# Nanobody substitutions against a DUF3820 family protein

The target was a DUF3820 family protein from a Desulfobacteraceae bacterium.

Target sequence: MGGGDPMKMPYGKFKGQDIDKLPSGYLKWVAENFDESRGQGKAICKEADEEYQFREKTGTHFYEEMP

Starting nanobody, numbered sequentially along the chain: EVQLVESGGGLVQAGDSLRLSCTASGRSVSDQLFAWFRQAPGKEREFVSVIQWFMGFTDYADSVRGRFSISADSAKNTVYLQMNSLKPEDTAVYYCAVAKKVSIDDEYEEEDFDHWGQGTQVTVSS

This is the structural model for those sequences.
């Protein structure tokens, strides 16, 4: 499922936003720090990493000032 | 070496406020999941509150929601628990805990966390 609908962040300050629209730093952080063994963590990590890598290849990274 | 050092406990009266601190070394308040648990005499350790600073995520046990507030200062690698409107039922040893990987659950248990502080006593007299 989710053919036409991108996965949305289920928690945190970007809750409800499409993963493919998040700042690149946040995507990388999610891919590195979420627990892949629970709930939506595996899919979230995969989607975040895929989008991050796509931006690497296409030069389309964007960043929000993060703390 | 991982260390979590709690401070700020004490003896207070019902209705008072207290702020607990947990300063970490060997773990990152910015990237990792931090929580407060508490253990009253003769009871099991129970979840109080959780924070993930980078995500901007916090959550609370129902028994403290609206009275307690968790926060962090990432520059000091420190997590805080502001406890307002304290009740005798809040009397417990309060523990800081950390998990390496972030998980978001409805219920957190002791087993979800890999390292713990020594605890700080909070006593609320009626």
């Amino acid at each position: 499922m989710g053919g036409g609908d991108p996965m949305k962040m289920p928690y945190g300050k970007f809750k409800g936003q499409d993963i493919d629209k998040l700042p690149s730093g946040y995507l990388k952080w999610v891919a590195e720090n979420f627990d892949e063994s629970r709930g939506q963590g595996k899919a979230i990590c995969k989607e975040a990493d895929e989008e991050y890598q796509f931006r690497e290849k296409t030069g389309t990274h964007f960043y929000e000032e993060m703390p | 070496e991982v260390q979590l050092v709690e401070s700020g406990g004490g003896l207070v009266q019902a209705g008072d406020s207290l702020r607990l601190s947990c300063t970490a070394s060997g773990r990152s308040v910015s990237d990792q999941l931090f929580a407060w648990f508490r253990q009253a005499p003769g009871k099991e350790r129970e979840f109080v509150s959780v924070i993930q600073w980078f995500m901007g995520f916090t959550d609370y046990a129902d028994s403290v929601r609206g009275r307690f507030s968790i926060s962090a200062d990432s520059a000091k690698n420190t997590v805080y628990l502001q406890m307002n409107s304290l009740k005798p039922e809040d009397t417990a040893v309060y523990y800081c805990a950390v998990a390496k990987k972030v998980s978001i659950d409805d219920e957190y248990e002791e087993e979800d966390f890999d390292h713990w502080g020594q605890g700080t006593q909070v006593t609320v007299s009626s």

All structures and outcomes described here were predicted by computation, and none was measured in an experiment.

## CDR3 along the target's E32 to R38 stretch

The first step was S103F, in the nanobody's CDR3, where serine had only grazed the target's D35 and R38. The variant came out ahead in the prediction and became the current lead. F103 packed against target R38, as did the nanobody's D112, although nanobody D105 lost its salt bridge to that arginine. An aromatic ring offers a broad face to an arginine side chain, which probably served better here than a small hydroxyl group.

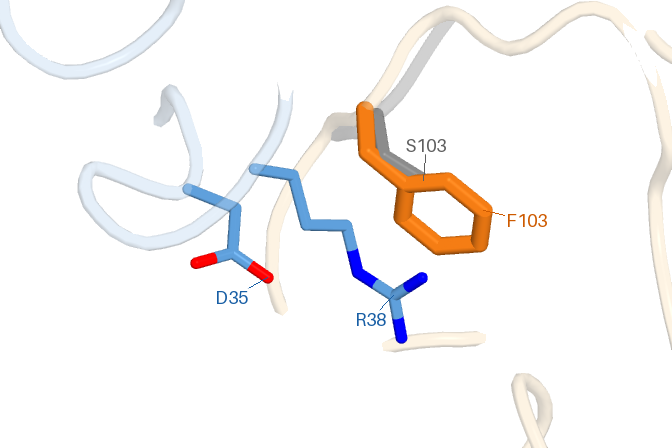
S103F is shown beside target D35 and R38, with the old side chain in gray, the new one in orange and the target's residues in blue. Throughout, dashed lines are the polar contacts of just the one model drawn; only those that persist from model to model count as bonds in the text.

Step 2 made the substitution K101R. The lysine had hydrogen-bonded to the backbone of target E32 and rested against N33, F34 and D35. The prediction placed the variant level with the current lead, so lysine stayed. Arginine kept the hydrogen bond and the packing on F34 and D35, but lost N33. The two long, positive side chains apparently did much the same job.

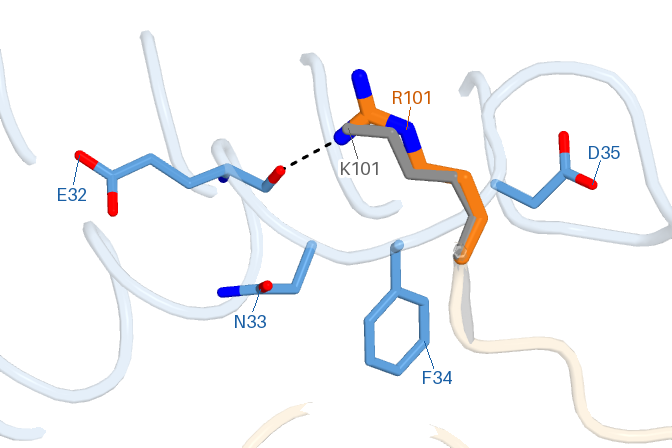
K101R is shown with target E32, N33, F34 and D35.

Step 3 combined F103V/I104L, replacing the ring that lay on target R38 and the isoleucine that packed on target Y11. This pair came out behind and was dropped. V103 touched the target's D35 and R38, and L104 reached F34 as well as Y11, while nanobody D112 no longer packed on R38. Losing the ring may have mattered, but neither substitution was tested alone, so the cost could not be assigned. Touching additional residues had not made a better design.

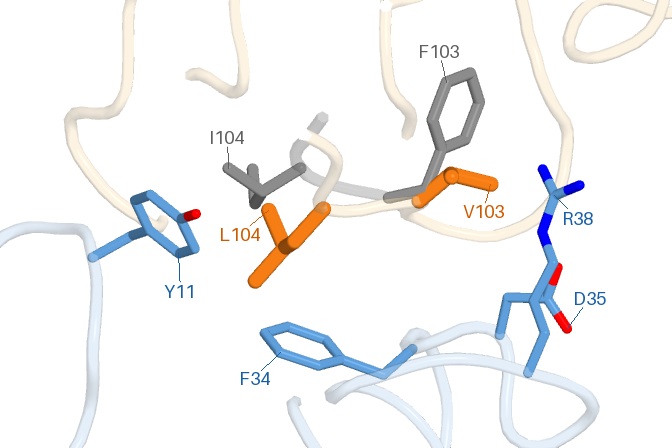
F103V/I104L is shown with target Y11, F34, D35 and R38.

In step 4, V102L lengthened a side chain that packed on target W29 and F34, at a position whose backbone hydrogen-bonded to the backbones of target N33 and D35. The variant fell far behind in the prediction, and valine was retained. Leucine packed on W29, N33 and F34, but the backbone bond to N33 disappeared. Next door, nanobody K101 lost its hold on target E32, N33 and F34, a loss that the return of the salt bridge between nanobody D105 and target R38 did not offset. The larger, differently branched side chain probably fitted poorly where the two backbones lay so close together.

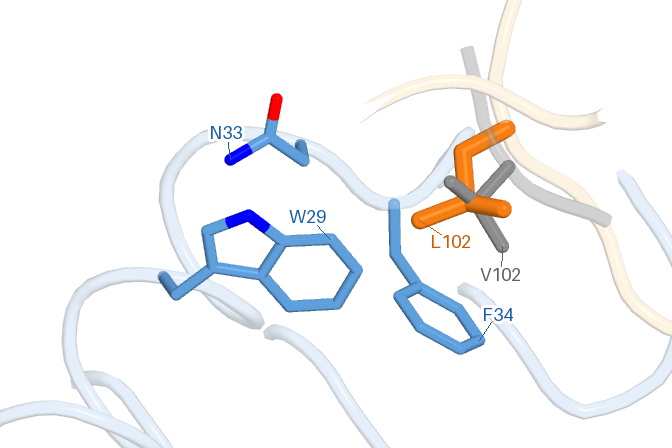
V102L is shown with target W29, N33 and F34.

Step 5, F103H, exchanged the phenylalanine on target R38 for a smaller, more polar ring. The result was about even, and the current lead kept phenylalanine. Histidine also packed on R38, suggesting that a flat ring mattered more at this position than strong hydrophobicity.

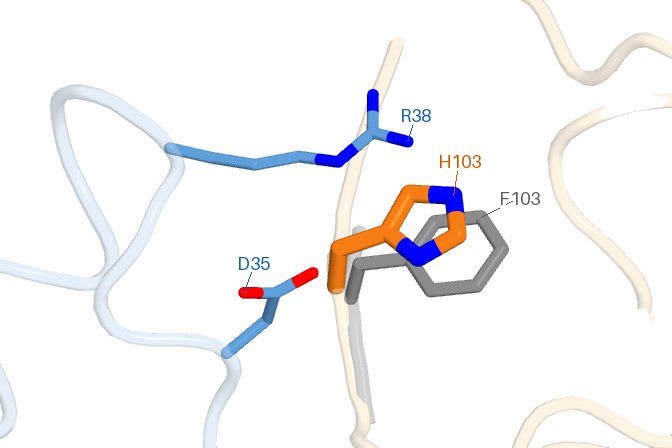
F103H is shown with target D35 and R38.

## CDR1 near target W29

Step 6 introduced S30I in CDR1, where the serine made only glancing contact with target W29. The design came out neither ahead nor behind, and the substitution was not kept. Isoleucine was just as marginal a neighbor of W29, so its added hydrophobic surface presumably had little to cover.

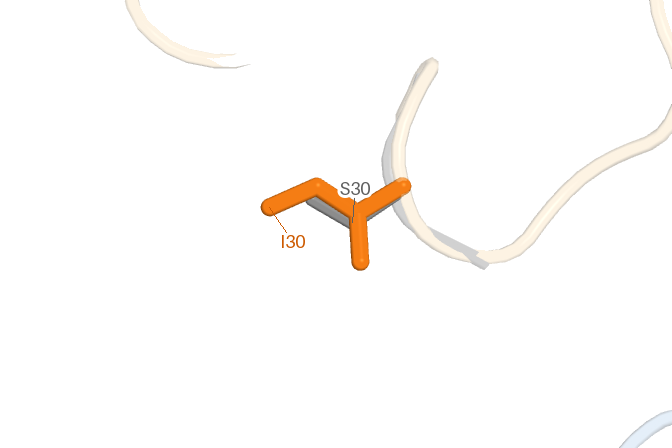
S30I is shown, with no target residue near enough to be drawn.

## CDR2 and CDR3 around the target's charged residues

Step 7 paired G56E/K101R. G56, in CDR2, had only brushed the target's G12 and K13, while K101 still bonded to the backbone of target E32 and packed on N33, F34 and D35. In the prediction the pair came out ahead, and both substitutions entered the current lead. E56 packed on target K13 and formed a salt bridge with it. R101 kept the E32 bond but packed only on D35. Since K101R alone had made no difference in the same background, the likelier source of the gain was the glutamate, which put a negative charge beside the target's lysine.

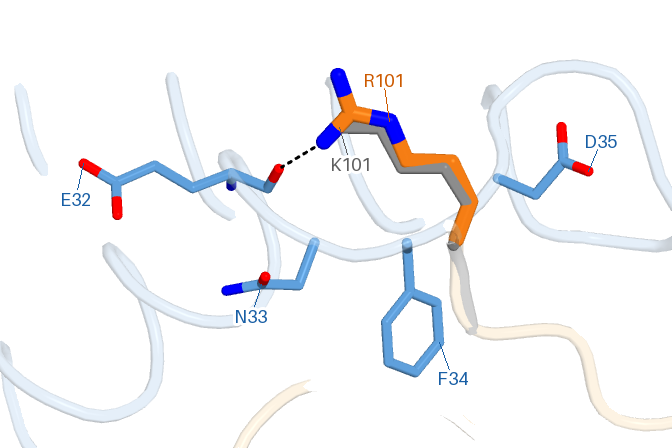
The K101R substitution of this pair is shown with target E32, N33, F34 and D35.

Step 8, E107V, removed a negative charge from a CDR3 position that had no lasting contact with the target. The predicted standing was essentially unchanged, and glutamate remained. Valine found no stable contact either, consistent with a position outside the interface.

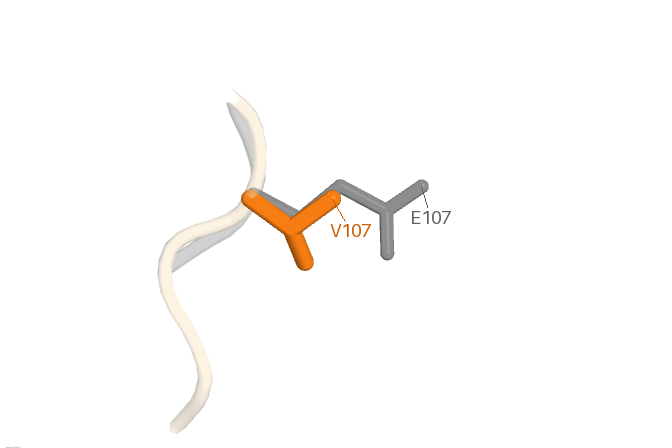
E107V is shown, with no target residue within drawing range.

Step 9 was A99R, at another CDR3 position with no consistent target contact. This variant moved ahead in the prediction and took over as the current lead. R99 formed a salt bridge with target D35, although it also lay near the like charge of target R38. Nanobody R101 gained a hydrogen bond to the backbone of target F34, and nanobody D112 stopped packing on R38 while keeping its salt bridge. The long side chain evidently reached an acidic partner that alanine could not, and that attraction seemed to outweigh any repulsion.

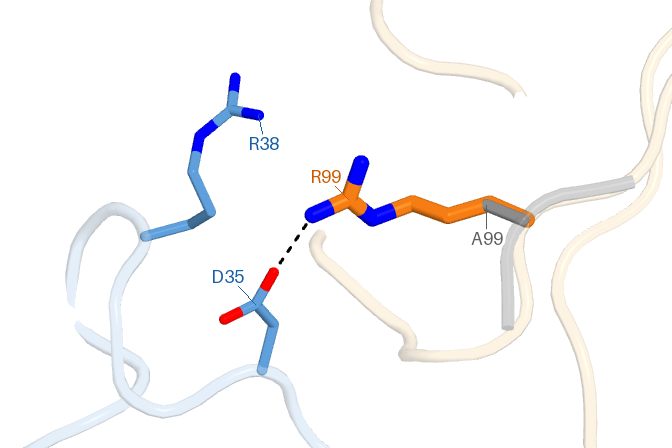
A99R is shown with target D35 and R38.

## Residues facing the target's loops

Step 10 tested V102Q. In the current lead, the valine packed on target F34 and maintained its backbone hydrogen bonds with N33 and D35. Glutamine came out far behind and was discarded. It preserved those backbone bonds and packed on both W29 and F34, so the contacts alone did not explain the result. One possibility was that a longer, polar side chain was ill suited to a tight space beside aromatic rings.

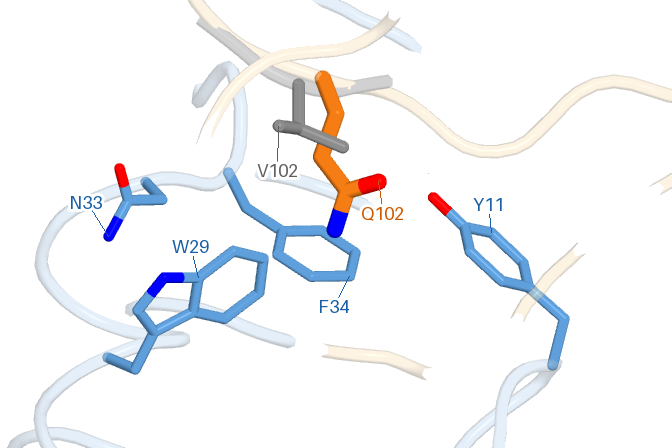
V102Q is shown with target Y11, W29, N33 and F34.

In step 11, F57L replaced a CDR2 ring that scarcely reached target G12. The prediction put the two designs on a par, and phenylalanine stayed. Leucine packed on the target's Y11 and G12, but these contacts brought no evident benefit, perhaps because they lay at the rim of the interface.

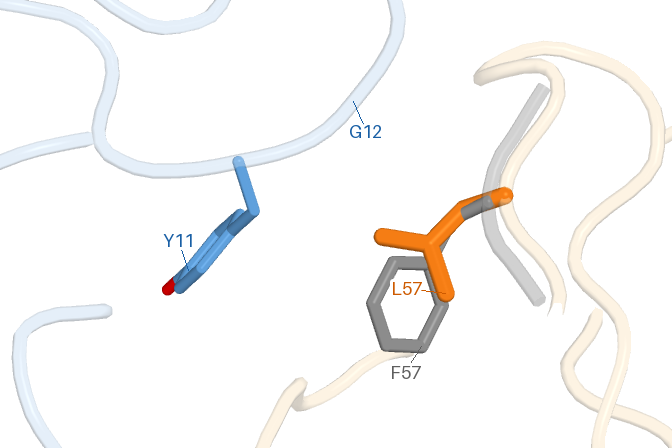
F57L is shown with target Y11 and G12.

Step 12, V102N, put a short amide in place of the valine that lay against target F34 and paired its backbone with N33 and D35. The variant finished far behind the current lead and was set aside. No reliable bound arrangement was predicted, so its contacts could not be read. Leucine had been hydrophobic but larger, glutamine longer and polar, and asparagine close in size but polar. Taken together, they suggested that the site needed valine's combination of compactness, hydrophobicity and branching near the backbone.

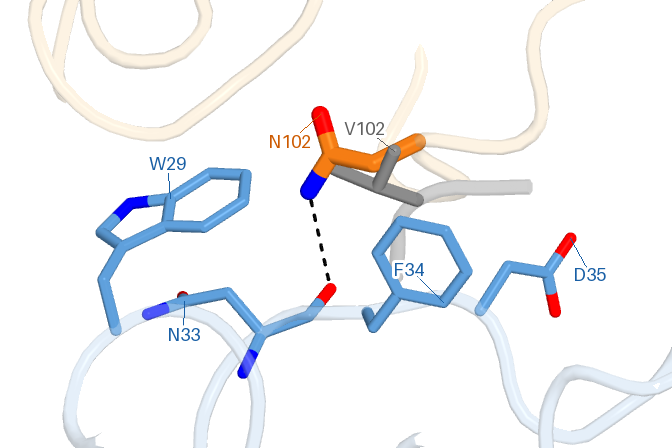
V102N is shown with target W29, N33, F34 and D35.

Step 13 was R101L. By then the arginine hydrogen-bonded to the backbone of target F34 and packed on D35. Leucine came out roughly even in the prediction and was not adopted. It packed on the target's N33 and D35 without the hydrogen bond. With lysine, arginine and leucine all tolerated, neither the charge nor the side-chain hydrogen bond appeared essential at position 101.

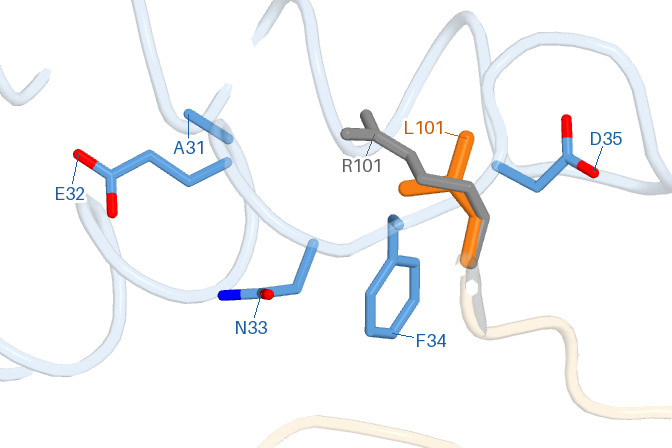
R101L is shown with target A31, E32, N33, F34 and D35.

Step 14, R99K, changed the residue that formed a salt bridge with target D35 close to target R38. Lysine came out behind, so arginine was kept. K99 still formed the salt bridge, also packed on D35, and remained near R38. Nanobody R101 traded its hydrogen bond to the target's F34 backbone for packing on that residue, and nanobody F57 gained contact with target Y11. The lost bond was an unlikely explanation, since R101L had done without it. More plausibly, arginine's longer reach and broad, planar charged group engaged D35 with better geometry.

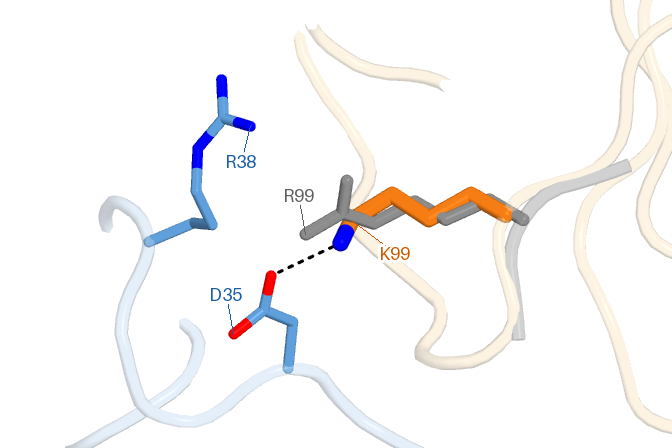
R99K is shown with target D35 and R38.

## CDR1 and CDR2 at target Y26, W29 and K13

Step 15 combined D31V/F54I. D31, in CDR1, had hydrogen-bonded to target W29, and F54, in CDR2, had packed on the target's helical residues Y26 and W29. The prediction showed no real change, and neither substitution was carried forward. V31 hydrogen-bonded to W29 through its backbone and packed on target N33, while I54 covered the same aromatic residues as phenylalanine had. Nanobody R101 lost its bond to the target's F34 backbone. Both positions seemed tolerant, although opposing effects within the pair could not be excluded.

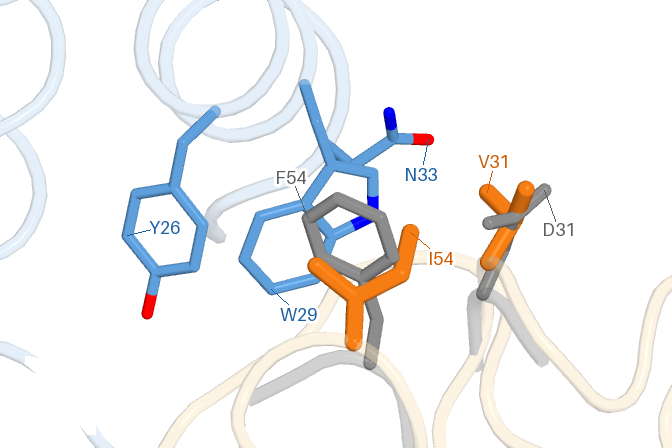
D31V/F54I is shown with target Y26, W29 and N33.

Step 16, E56G, removed the glutamate side chain, which in the current lead packed on target K13 without a clear salt bridge. The variant came out behind in the prediction, and E56 was retained. Glycine lost K13 and only skimmed target G12. This single substitution isolated the value of E56 and supported the reading of step 7, with packing and complementary charge both plausible contributors.

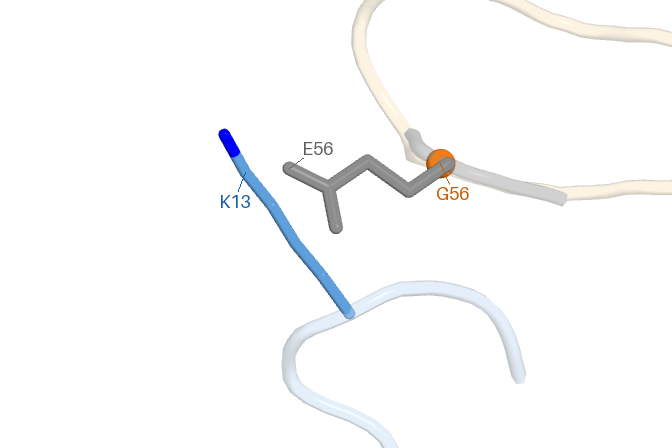
E56G is shown with target K13.

## The resulting nanobody

The best design was the one reached in step 9, carrying G56E/A99R/K101R/S103F. It came out far ahead of the starting nanobody in the prediction, and its interface was modelled with confidence.

Final sequence: EVQLVESGGGLVQAGDSLRLSCTASGRSVSDQLFAWFRQAPGKEREFVSVIQWFMEFTDYADSVRGRFSISADSAKNTVYLQMNSLKPEDTAVYYCAVRKRVFIDDEYEEEDFDHWGQGTQVTVSS

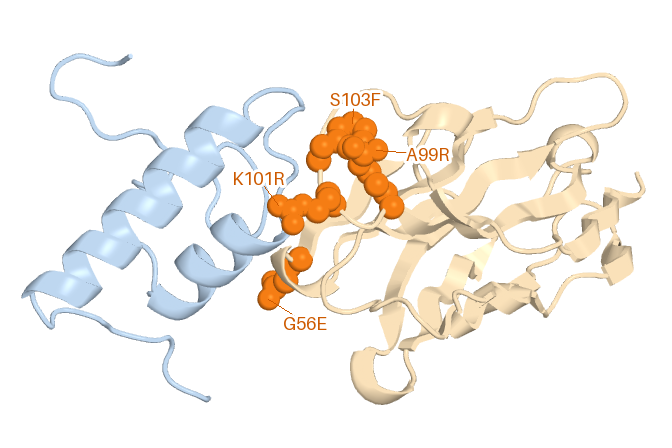
The whole final complex is shown with the target in pale blue, the nanobody in pale orange and the side chains that differ from the start as orange spheres.

## What the predictions favored against this target

Above all, the predictions favored valine at nanobody position 102, packed on target F34 with its backbone paired to N33 and D35. Around it they favored arginine at 99 for target D35, a flat ring such as phenylalanine or histidine at 103 for target R38, and glutamate at 56 for target K13.

The target's aromatic residues were met largely by hydrophobic side chains: nanobody F54 on Y26 and W29, M55 on Y11, G12, W29 and F34, and I104 on Y11. M55 also paired its backbone with target K13, nanobody D31 and Q52 contacted W29, and nanobody D112 formed a salt bridge with R38. None of these was varied alone, so their individual importance remained open. Nanobody positions 30, 57, 101 and 107 accepted the substitutions tried with little effect.

The predictions argued against larger or polar residues at 102, lysine or alanine at 99, glycine at 56, serine at 103, and the F103V/I104L pair. They favored side chains whose shape and charge suited a particular target partner over those that merely touched more of the surface.